The target is a DUF4625 domain-containing protein from Flavobacteriales, and the sequence used may be one domain of it.

Target sequence: MKKLFFFTLIISLTIQSCSNDDSSEKDTTKPEINLTIADAFPTSCSSISKGSTIPFKALFTDNQELGAYSINIHNNFDHHSHDTEVDACNLDAIKDAVNPWILTLTYSIPENTKEFISEQQILVPTDIDTGDYHFMIQLTDAEGWATMKGINIKITE

The starting binder is a 65-residue chain of three helices.

Starting binder sequence: DEEEEEEVRIILKEVRQFKEEGYSPYEIMFFVYFQIRYMARRKSRRIRRIAIIIVAIVFYEFLLD

In silico complex, binder last:
Amino acid sequence: MKKLFFFTLIISLTIQSCSNDDSSEKDTTKPEINLTIADAFPTSCSSISKGSTIPFKALFTDNQELGAYSINIHNNFDHHSHDTEVDACNLDAIKDAVNPWILTLTYSIPENTKEFISEQQILVPTDIDTGDYHFMIQLTDAEGWATMKGINIKITE
Amino acid sequence: DEEEEEEVRIILKEVRQFKEEGYSPYEIMFFVYFQIRYMARRKSRRIRRIAIIIVAIVFYEFLLD
């Protein structure tokens, strides 16, 4: 079996010209995640204790209509990083996970909303590995266009 | 259908862009999962077929690199 044959067939199905339904304002403008507002958290390279509460805050905007967002927190003990990080952080030595924290939270944004300040209190478990984590924010507008930001955080004792 | 095809096209464009920005396969799969669930909630779609197609394409894109 050739993966290329399978993917070529799928790609052909997905790139077929669709008859357009231009009843909405069809553009490719992504929504925006603004982490520079007052009290935005987490900040790059934040240290956060086990058992504490993360006071998440960010501003989301879109030129048409916001849709939904997700917060994903996962370990980064192997230093999988991306070029879009705001600041370089001092990462711990690479290690194997024993009991890593992996969390995904998904939220809706009210209809007809172009600006939304999200505030969420996220409890950090007490029985997880300390170390380097990624705090990922994923935001989609009502059309399905999305942006994503990853923030390096450190979970401490 | 036509709306389904547009939404799949959008997701694949986003995956390609995030790959170019240096996001890991792990992070991109979280994105894909989120987008598929959003489509299912908004449009009450046949999510299984679309999800299989998107996962296969994402897998193909990462194996080529």

In its modelled complex, helices 1 and 2 lay across the target's exposed strands and neighboring loops. On helix 1, Ile10, Lys13 and Glu14 gathered around the target's Trp145, while Phe18 sat against Thr147 and Met148. On helix 2, Phe34 filled a patch formed by Ala68, Tyr69, Ser70, Thr106, Gln138 and Thr140, and Tyr38 covered Gly67, Ala68 and Thr140. Helix 3 mostly supported the other two, touching only Phe6, Phe7 and Ile10 near the start of the target chain. Every structure and every effect on binding described here comes from a prediction model, not from a laboratory test.

## Design 1: Y23F

Residue 23 sits in the loop between helices 1 and 2. In the starting design, Tyr23 lay against the target's His82, Met136 and Met148, and its side chain hydrogen-bonded to the backbone of Met148.

With the starting design as the point of comparison, the predicted binding outcome for Y23F was a gain, so Phe23 was carried forward. The new ring kept Met136 and Met148 and touched Thr84, but lost His82 and the hydrogen bond. The likely reason is that this largely greasy spot rewards the ring more than the hydroxyl.

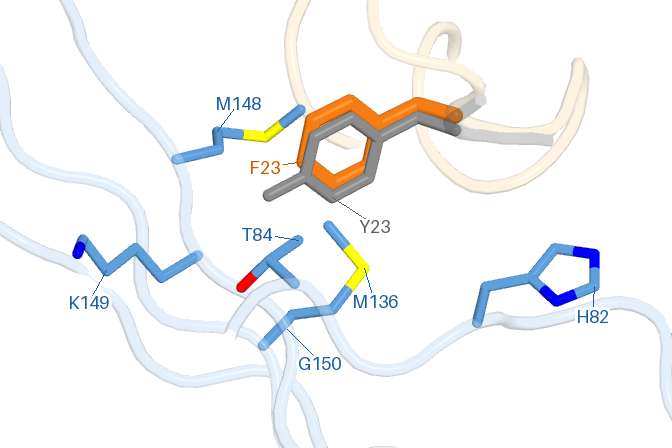
Close-up of Y23F, with the old side chain in gray, the new one in orange and target residues including Thr84, Met136 and Met148 in blue. Only one of the repeated predictions is pictured each time, with dashes for its possible hydrogen bonds; the discussion ignores those that don't recur across predictions.

## Design 2: I10M, F30N, F31W

Three changes came together. Ile10, on helix 1, rested on Trp145 of the target. On helix 2, Phe30 touched Asn72, Thr104 and Met136, and Phe31 covered Gln138, Ala146 and Met148.

The trio was predicted to weaken binding to the target, and the running best stayed as it was. Locally the new residues looked sound: Met10 reached Gly144 as well as Trp145, Asn30 hydrogen-bonded to Thr104 and Gln138, and Trp31 kept all of Phe31's contacts. Elsewhere, though, the binder's Glu14 gave up its hydrogen bond to the backbone of Ala146 and paired with Lys30 instead. That lost bond may have been part of the cost, but the contacts don't settle it.

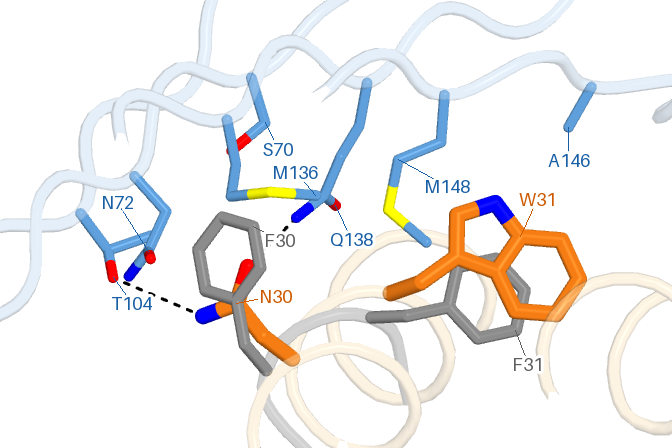
Close-up of F30N and F31W beside the target's Asn72, Thr104, Gln138, Ala146 and Met148.

## Design 3: K13Q, R16M, F31Q

This design also started from the running best, with Phe31 in place. Lys13 lay along Trp145, Arg16 had no steady contact with the target, and Phe31 covered Gln138, Ala146 and Met148.

Probably, the three changes left the binder holding the target far less tightly; that was the prediction, and none was kept. The model could not place this binder reliably, so there are no new contacts to read. Swapping an aromatic ring for a polar chain beside Ala146 and Met148 is a plausible contributor, though the other two changes may have shared in the loss.

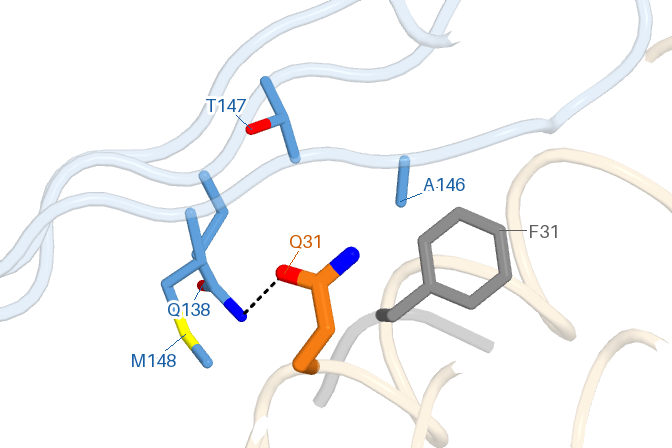
Close-up of F31Q beside the target's Gln138, Ala146, Thr147 and Met148.

## Design 4: E14Q, F30N, F31W

The helix 2 pair from design 2 returned, this time with a change at residue 14 and with Ile10 left alone. Glu14 touched Trp145 and Ala146 and hydrogen-bonded to the backbone of Ala146. Phe30 and Phe31 had the contacts already described.

When these three went into the binder, predicted affinity for the target rose, and all three were carried forward. Gln14 hydrogen-bonded to the backbone of both Gly144 and Ala146 while staying on Trp145. Asn30 and Trp31 made the same contacts as in design 2. The binder shifted slightly, and a few bonds at its edges were lost. A neutral amide probably suits that stretch of backbone better than an acid does, but the three changes weren't separated here.

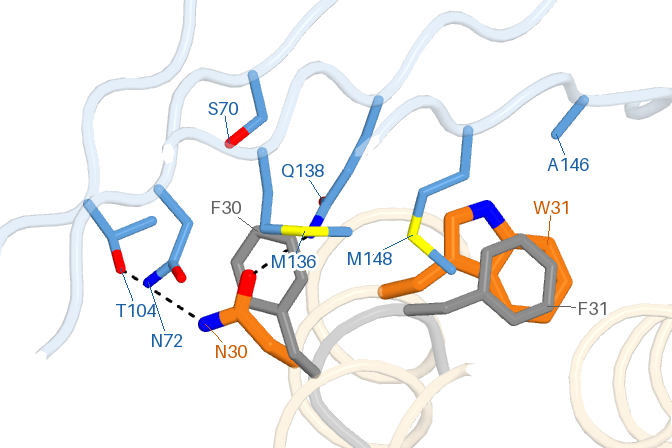
Close-up of F30N and F31W beside the target's Ser70, Asn72, Thr104, Met136, Gln138, Ala146 and Met148.

## Design 5: K13A, Q14N, L63A

Two of these changes fell on helix 1, where Lys13 lay on Trp145 and Gln14 held the backbone of Gly144 and Ala146. The third was on helix 3, where Leu63 had no steady contact with the target.

Note on K13A, Q14N and L63A together: they were predicted to leave affinity for the target about as it was, and the running best did not change. Ala13 still touched Trp145, and Asn14 kept every contact Gln14 had made. Small gains and losses elsewhere included a lost hydrogen bond between the binder's Gln17 and Lys30. The result fits the contacts, since the main ones at these positions survived.

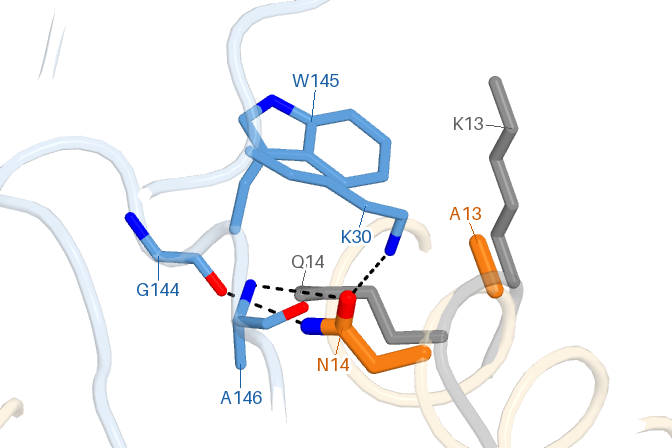
Close-up of K13A and Q14N beside the target's Lys30, Gly144, Trp145 and Ala146.

## Design 6: Q35R

Gln35, on helix 2, hydrogen-bonded to Thr140 and to the backbone of Gly144.

Once Q35R was introduced, the binder became, by prediction, a weaker binder, so Gln35 stayed. Arg35 kept the bond to the backbone of Gly144 and lay against that residue, but lost the one to Thr140. A longer, charged side chain probably fits less neatly between those two partners.

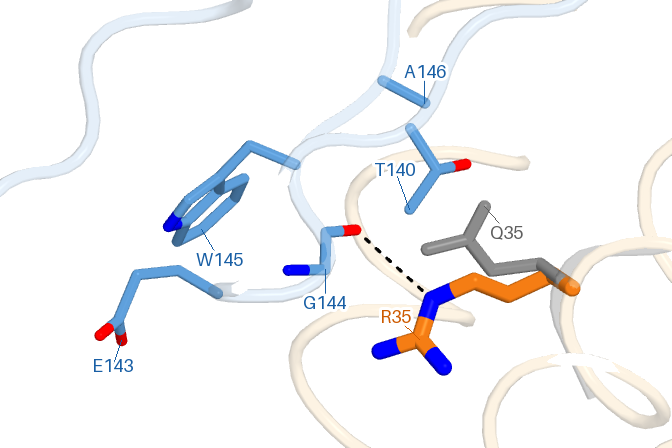
Close-up of Q35R beside the target's Thr140, Glu143, Gly144, Trp145 and Ala146.

## Design 7: Y26Q, N30Y, Y38K

All three changes were on helix 2. Tyr26 hydrogen-bonded to Asn72 and leaned on it and His74. Asn30 touched Asn72 and hydrogen-bonded to Thr104 and Gln138. Tyr38 covered Gly67, Ala68, Thr140 and Ala142.

Measured against the running best, the predicted binding outcome for the trio was a heavy loss, and nothing was kept. The model gave no dependable placement. Two aromatic contacts were removed and a bulky ring replaced a small polar residue, any of which could have hurt; the design can't say which mattered most.

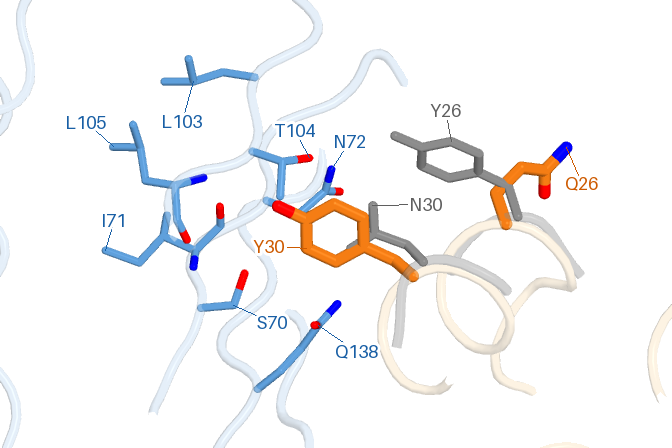
Close-up of Y26Q and N30Y, laid onto the earlier design's pose, beside target residues including Asn72, Thr104 and Gln138.

## Design 8: E27Y

Glu27, on helix 2, hydrogen-bonded to two target histidines, His74 and His134, and also touched Met136.

E27Y was predicted to weaken binding to the target severely, and Glu27 was retained. No trustworthy pose came back. Because this was a single change, the loss belongs to it: tyrosine is bulkier and lacks the acid's negative charge, which probably suited the two histidines.

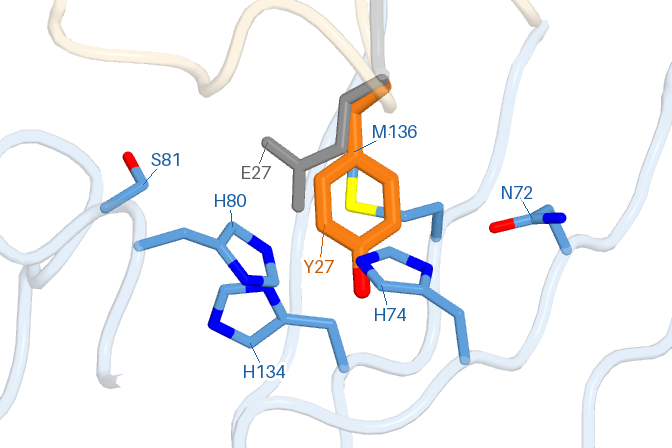
Close-up of E27Y, laid onto the earlier design's pose, beside target residues including His74, His134 and Met136.

## Design 9: E6H, F34D, R42K

Glu6, on helix 1, had no steady contact, and Arg42, on helix 2, only grazed Ala142. Phe34, in the middle of helix 2, was surrounded by Ala68, Tyr69, Ser70, Thr106, Gln138 and Thr140.

Probably, these changes left the binder gripping the target much less tightly, according to the prediction, and they were dropped. Asp34 hydrogen-bonded to Ser70 and Gln138 but lost the broad contact of the ring. The binder shifted, and Gln14 and Gln35 both lost their bonds to the backbone of Gly144. Putting a small charged residue where a large greasy one had been is the likeliest cause, though the changes weren't tested apart.

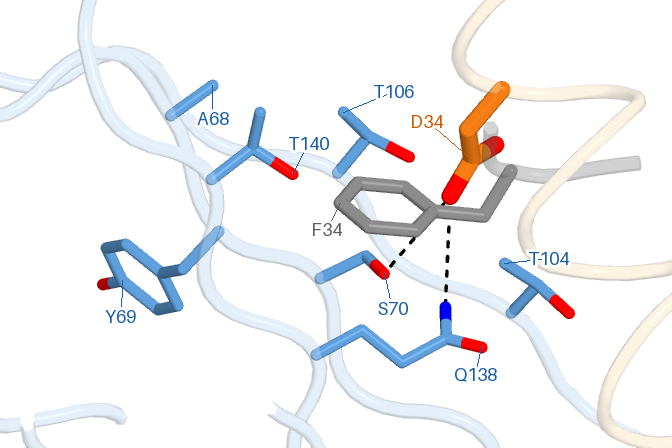
Close-up of F34D beside target residues including Ala68, Tyr69, Ser70, Thr106, Gln138 and Thr140.

## Design 10: E6K, G22A, Y38R

Glu6 again had no steady partner, and Gly22, in the loop, just brushed Ser81 and Asp83. Tyr38 covered Gly67, Ala68, Thr140 and Ala142.

When these three went into the binder, predicted affinity for the target fell sharply, and the running best stood. The model offered no reliable arrangement. Losing the ring at 38 for a flexible charged chain may have contributed, but the design doesn't isolate it.

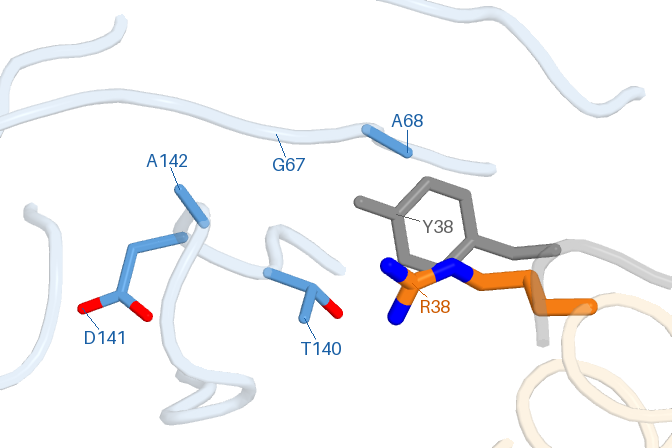
Close-up of Y38R beside the target's Gly67, Ala68, Thr140, Asp141 and Ala142.

## Design 11: F23I

This change returned to the loop, where Phe23 touched Thr84, Met136 and Met148.

Note on F23I: it was predicted to weaken affinity for the target greatly, so Phe23 stayed. Ile23 touched only Met148, the binder shifted, and neighboring Ser24 lost His80. The smaller, non-aromatic side chain probably couldn't cover the area the ring had.

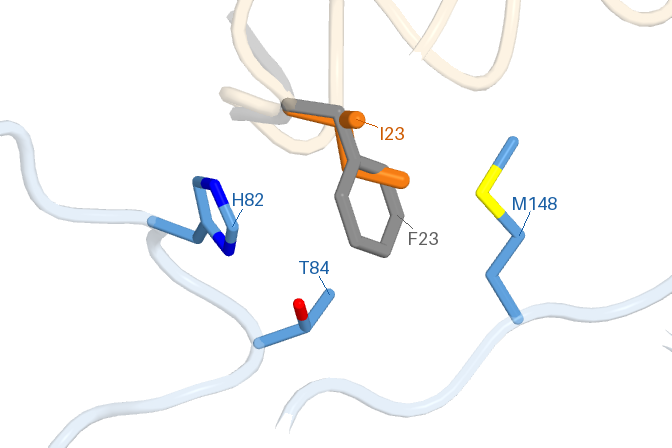
Close-up of F23I, with the old binder laid onto the new pose, beside the target's His82, Thr84 and Met148.

## Design 12: F23H

The same residue was changed again, with Phe23 making the same three contacts as before.

Once F23H was introduced, the binder became, by prediction, a weaker binder, though the drop was smaller than with isoleucine. His23 also kept only Met148. It is a ring, but a smaller and more polar one, which probably suits two methionines less well than phenylalanine does.

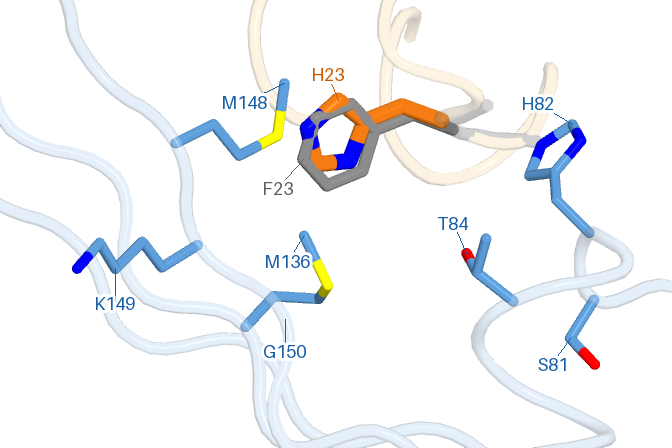
Close-up of F23H beside target residues including His82, Thr84, Met136 and Met148.

## Design 13: E21F, F34L, Q35E

Glu21, near the end of helix 1, lightly touched Lys30, Asp83 and Thr84. Phe34 filled its six-residue patch, and Gln35 bonded to Thr140 and the backbone of Gly144.

With the running best as the point of comparison, the predicted binding outcome for this trio was a large loss, and none of it was kept. The model produced no pose worth interpreting. Leucine is smaller than phenylalanine, and glutamate adds a charge where a neutral amide had worked; either could have contributed, as could E21F.

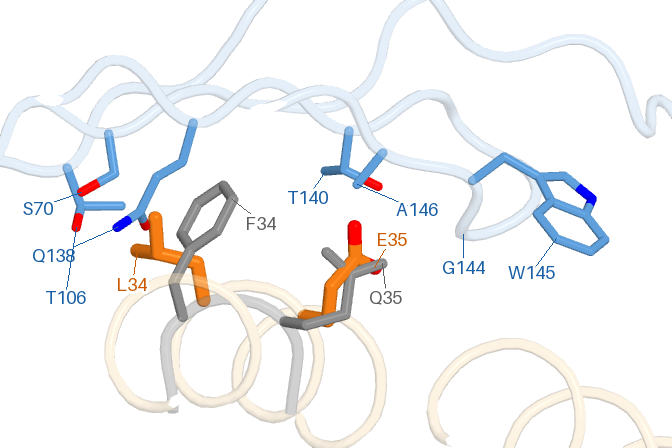
Close-up of F34L and Q35E, laid onto the earlier design's pose, beside target residues including Ser70, Thr106, Gln138, Thr140 and Gly144.

## Design 14: I10M, R42H, L63A

Ile10 rested on Trp145. Arg42 only skimmed Ala142, and Leu63 had no steady contact with the target.

Together, I10M, R42H and L63A were predicted to strengthen binding to the target, and all three joined the running best. Met10 touched Gly144 as well as Trp145, while His42 and Ala63 had no steady contact. The longer, flexible methionine is the most visible source of the gain, but the other two can't be excluded.

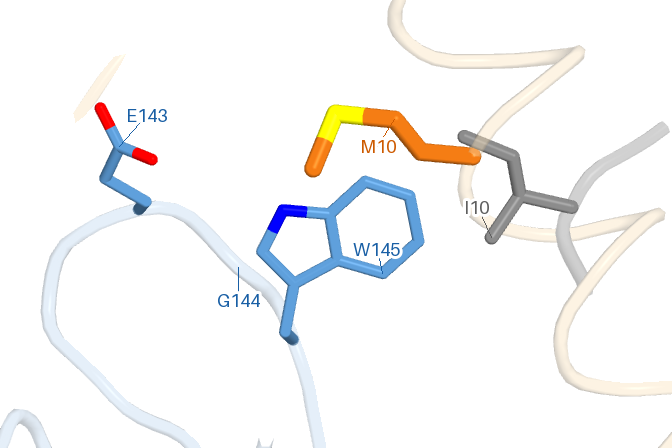
Close-up of I10M beside the target's Glu143, Gly144 and Trp145.

## Design 15: Y38F

Tyr38 still covered Gly67, Ala68, Thr140 and Ala142.

Probably, Y38F left the binder holding the target about as tightly, by the model's estimate, and Tyr38 was retained. Phe38 kept all four contacts and added Asp141. The ring seems to do the work here, with little depending on the hydroxyl.

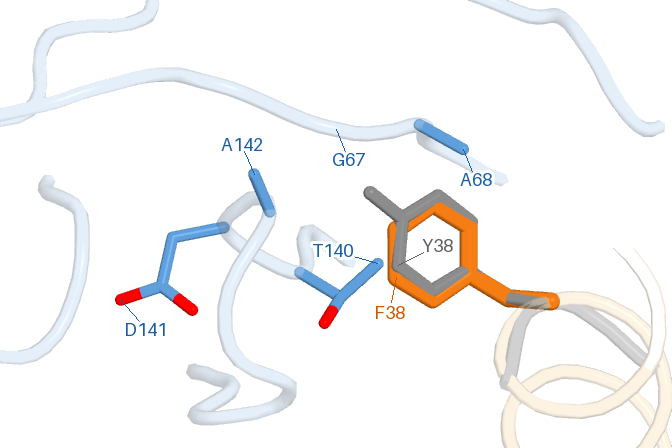
Close-up of Y38F beside the target's Gly67, Ala68, Thr140, Asp141 and Ala142.

## Design 16: E5D

Glu5, near the start of helix 1, had no steady contact with the target.

When E5D went into the binder, predicted affinity for the target roughly held, and the running best was unchanged. Asp5 also lacked a steady contact. The binder's Lys43 lost a hydrogen bond to the backbone of Glu143, apparently at little cost. An acid replaced an acid away from the main contacts, so a small effect is unsurprising.

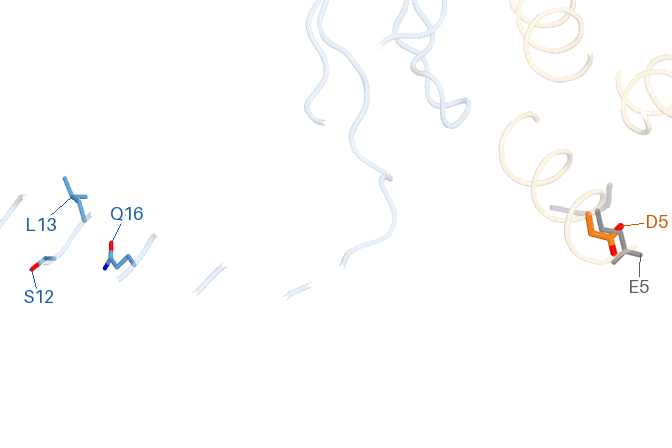
Close-up of E5D beside the target's Ser12, Leu13 and Gln16.

## Design 17: M10Y, F18Y, Y38H

Met10 touched Gly144 and Trp145, Phe18 lay on Ala146 and Met148, and Tyr38 covered its usual four residues.

Note on M10Y, F18Y and Y38H together: they were predicted to weaken affinity for the target greatly, and all were dropped. Tyr10 lost Gly144. Tyr18 gained a hydrogen bond to the backbone of Met148 but lost Ala146, and His38 kept only Ala68 and Thr140. The binder shifted, and Gln14 lost both Trp145 and its bond to the backbone of Gly144. Poorer fit around Trp145 is a reasonable inference, with no single change to blame.

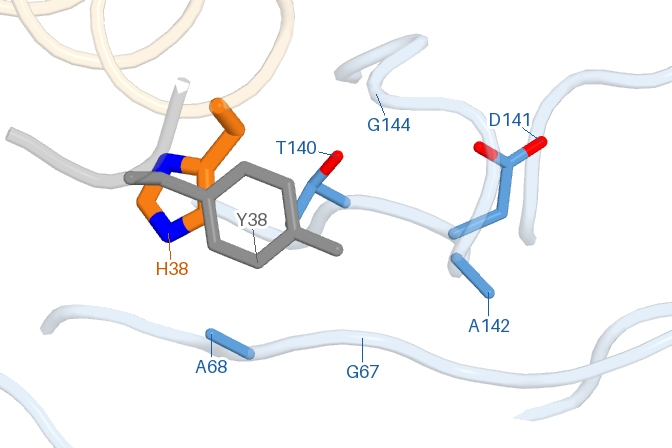
Close-up of Y38H beside the target's Gly67, Ala68, Thr140, Asp141, Ala142 and Gly144.

## Design 18: Q14E

Gln14 hydrogen-bonded to the backbone of Gly144 and Ala146 and touched Trp145. This change restored the starting residue, alone, within the improved binder.

Once Q14E was introduced, the binder became, by prediction, a much weaker binder, so Gln14 stayed. Glu14 formed a salt bridge with Lys30 but lost both backbone bonds and Trp145. Nearby, Lys13 lost Trp145, Phe18 lost Ala146 and Gln35 lost Thr140. The charge probably drew the side chain toward the lysine, a poor trade for what it gave up.

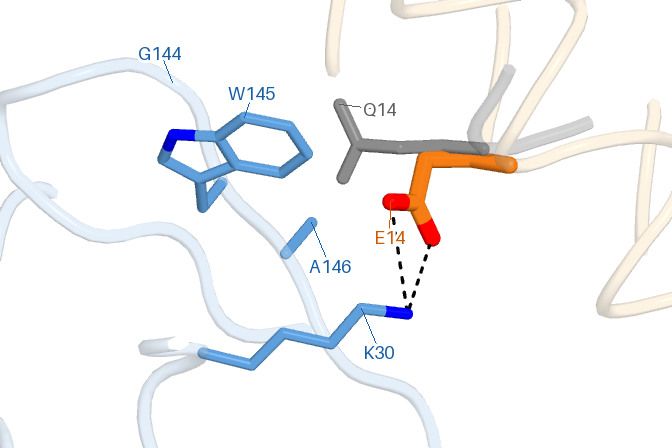
Close-up of Q14E beside the target's Lys30, Gly144, Trp145 and Ala146.

## The best design

The best design overall was the one reached at design 14. It carried Y23F, E14Q, F30N, F31W, I10M, R42H and L63A, and its predicted binding was far better than that of the starting design.

Final binder sequence: DEEEEEEVRMILKQVRQFKEEGFSPYEIMNWVYFQIRYMARHKSRRIRRIAIIIVAIVFYEFALD

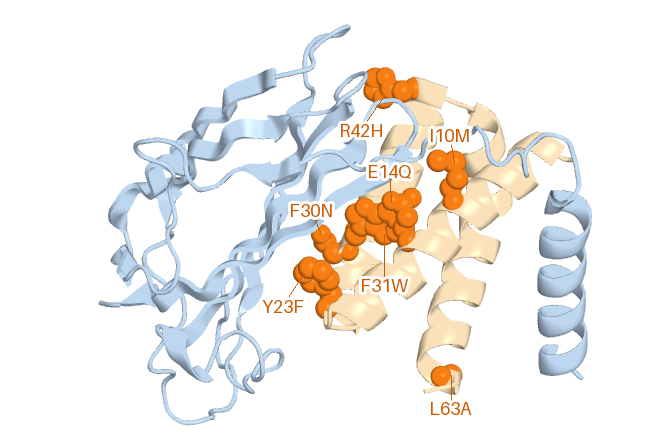
The whole final complex, with the target in pale blue, the binder in pale orange and the side chains that differ from the start as orange spheres.

## What this target wants from a binder

The predictions favor a two-helix face with greasy, mostly aromatic residues at its core and neutral or acidic polar groups at a few exact points.

The best-supported lessons come from single changes. Position 23 favors phenylalanine against Met136 and Met148: tyrosine was predicted to be weaker, as was histidine, and isoleucine was much weaker. Position 14 favors glutamine, which can hold the backbone of Gly144 and Ala146 beside Trp145; glutamate is best avoided, while asparagine looked tolerable in a mixed design. Position 27 favors glutamate facing His74 and His134, and tyrosine there was costly. Position 35 favors glutamine over arginine. Position 38 accepts tyrosine or phenylalanine equally well.

Other lessons are more tentative because changes came together. Lysine, arginine and histidine at 38 all appeared in designs that lost heavily, as did aspartate and leucine at 34, where phenylalanine fills the patch around Ala68, Ser70 and Thr140. Asn30 and Trp31 are part of the best design, but they also appeared in a losing one, so their value may depend on what sits at position 14. Methionine at 10 has the same mixed history, though its reach over Trp145 and Gly144 looks useful. Tyr26 and Phe18 are best kept, since their replacements appeared only in heavy losses.

Positions with little contact, such as 5 and 63, seem freer to vary. Overall, the predictions advise against placing charge or undersized side chains where a ring covers the strands, and against giving up hydrogen bonds to the backbone around Trp145 for a salt bridge at the edge.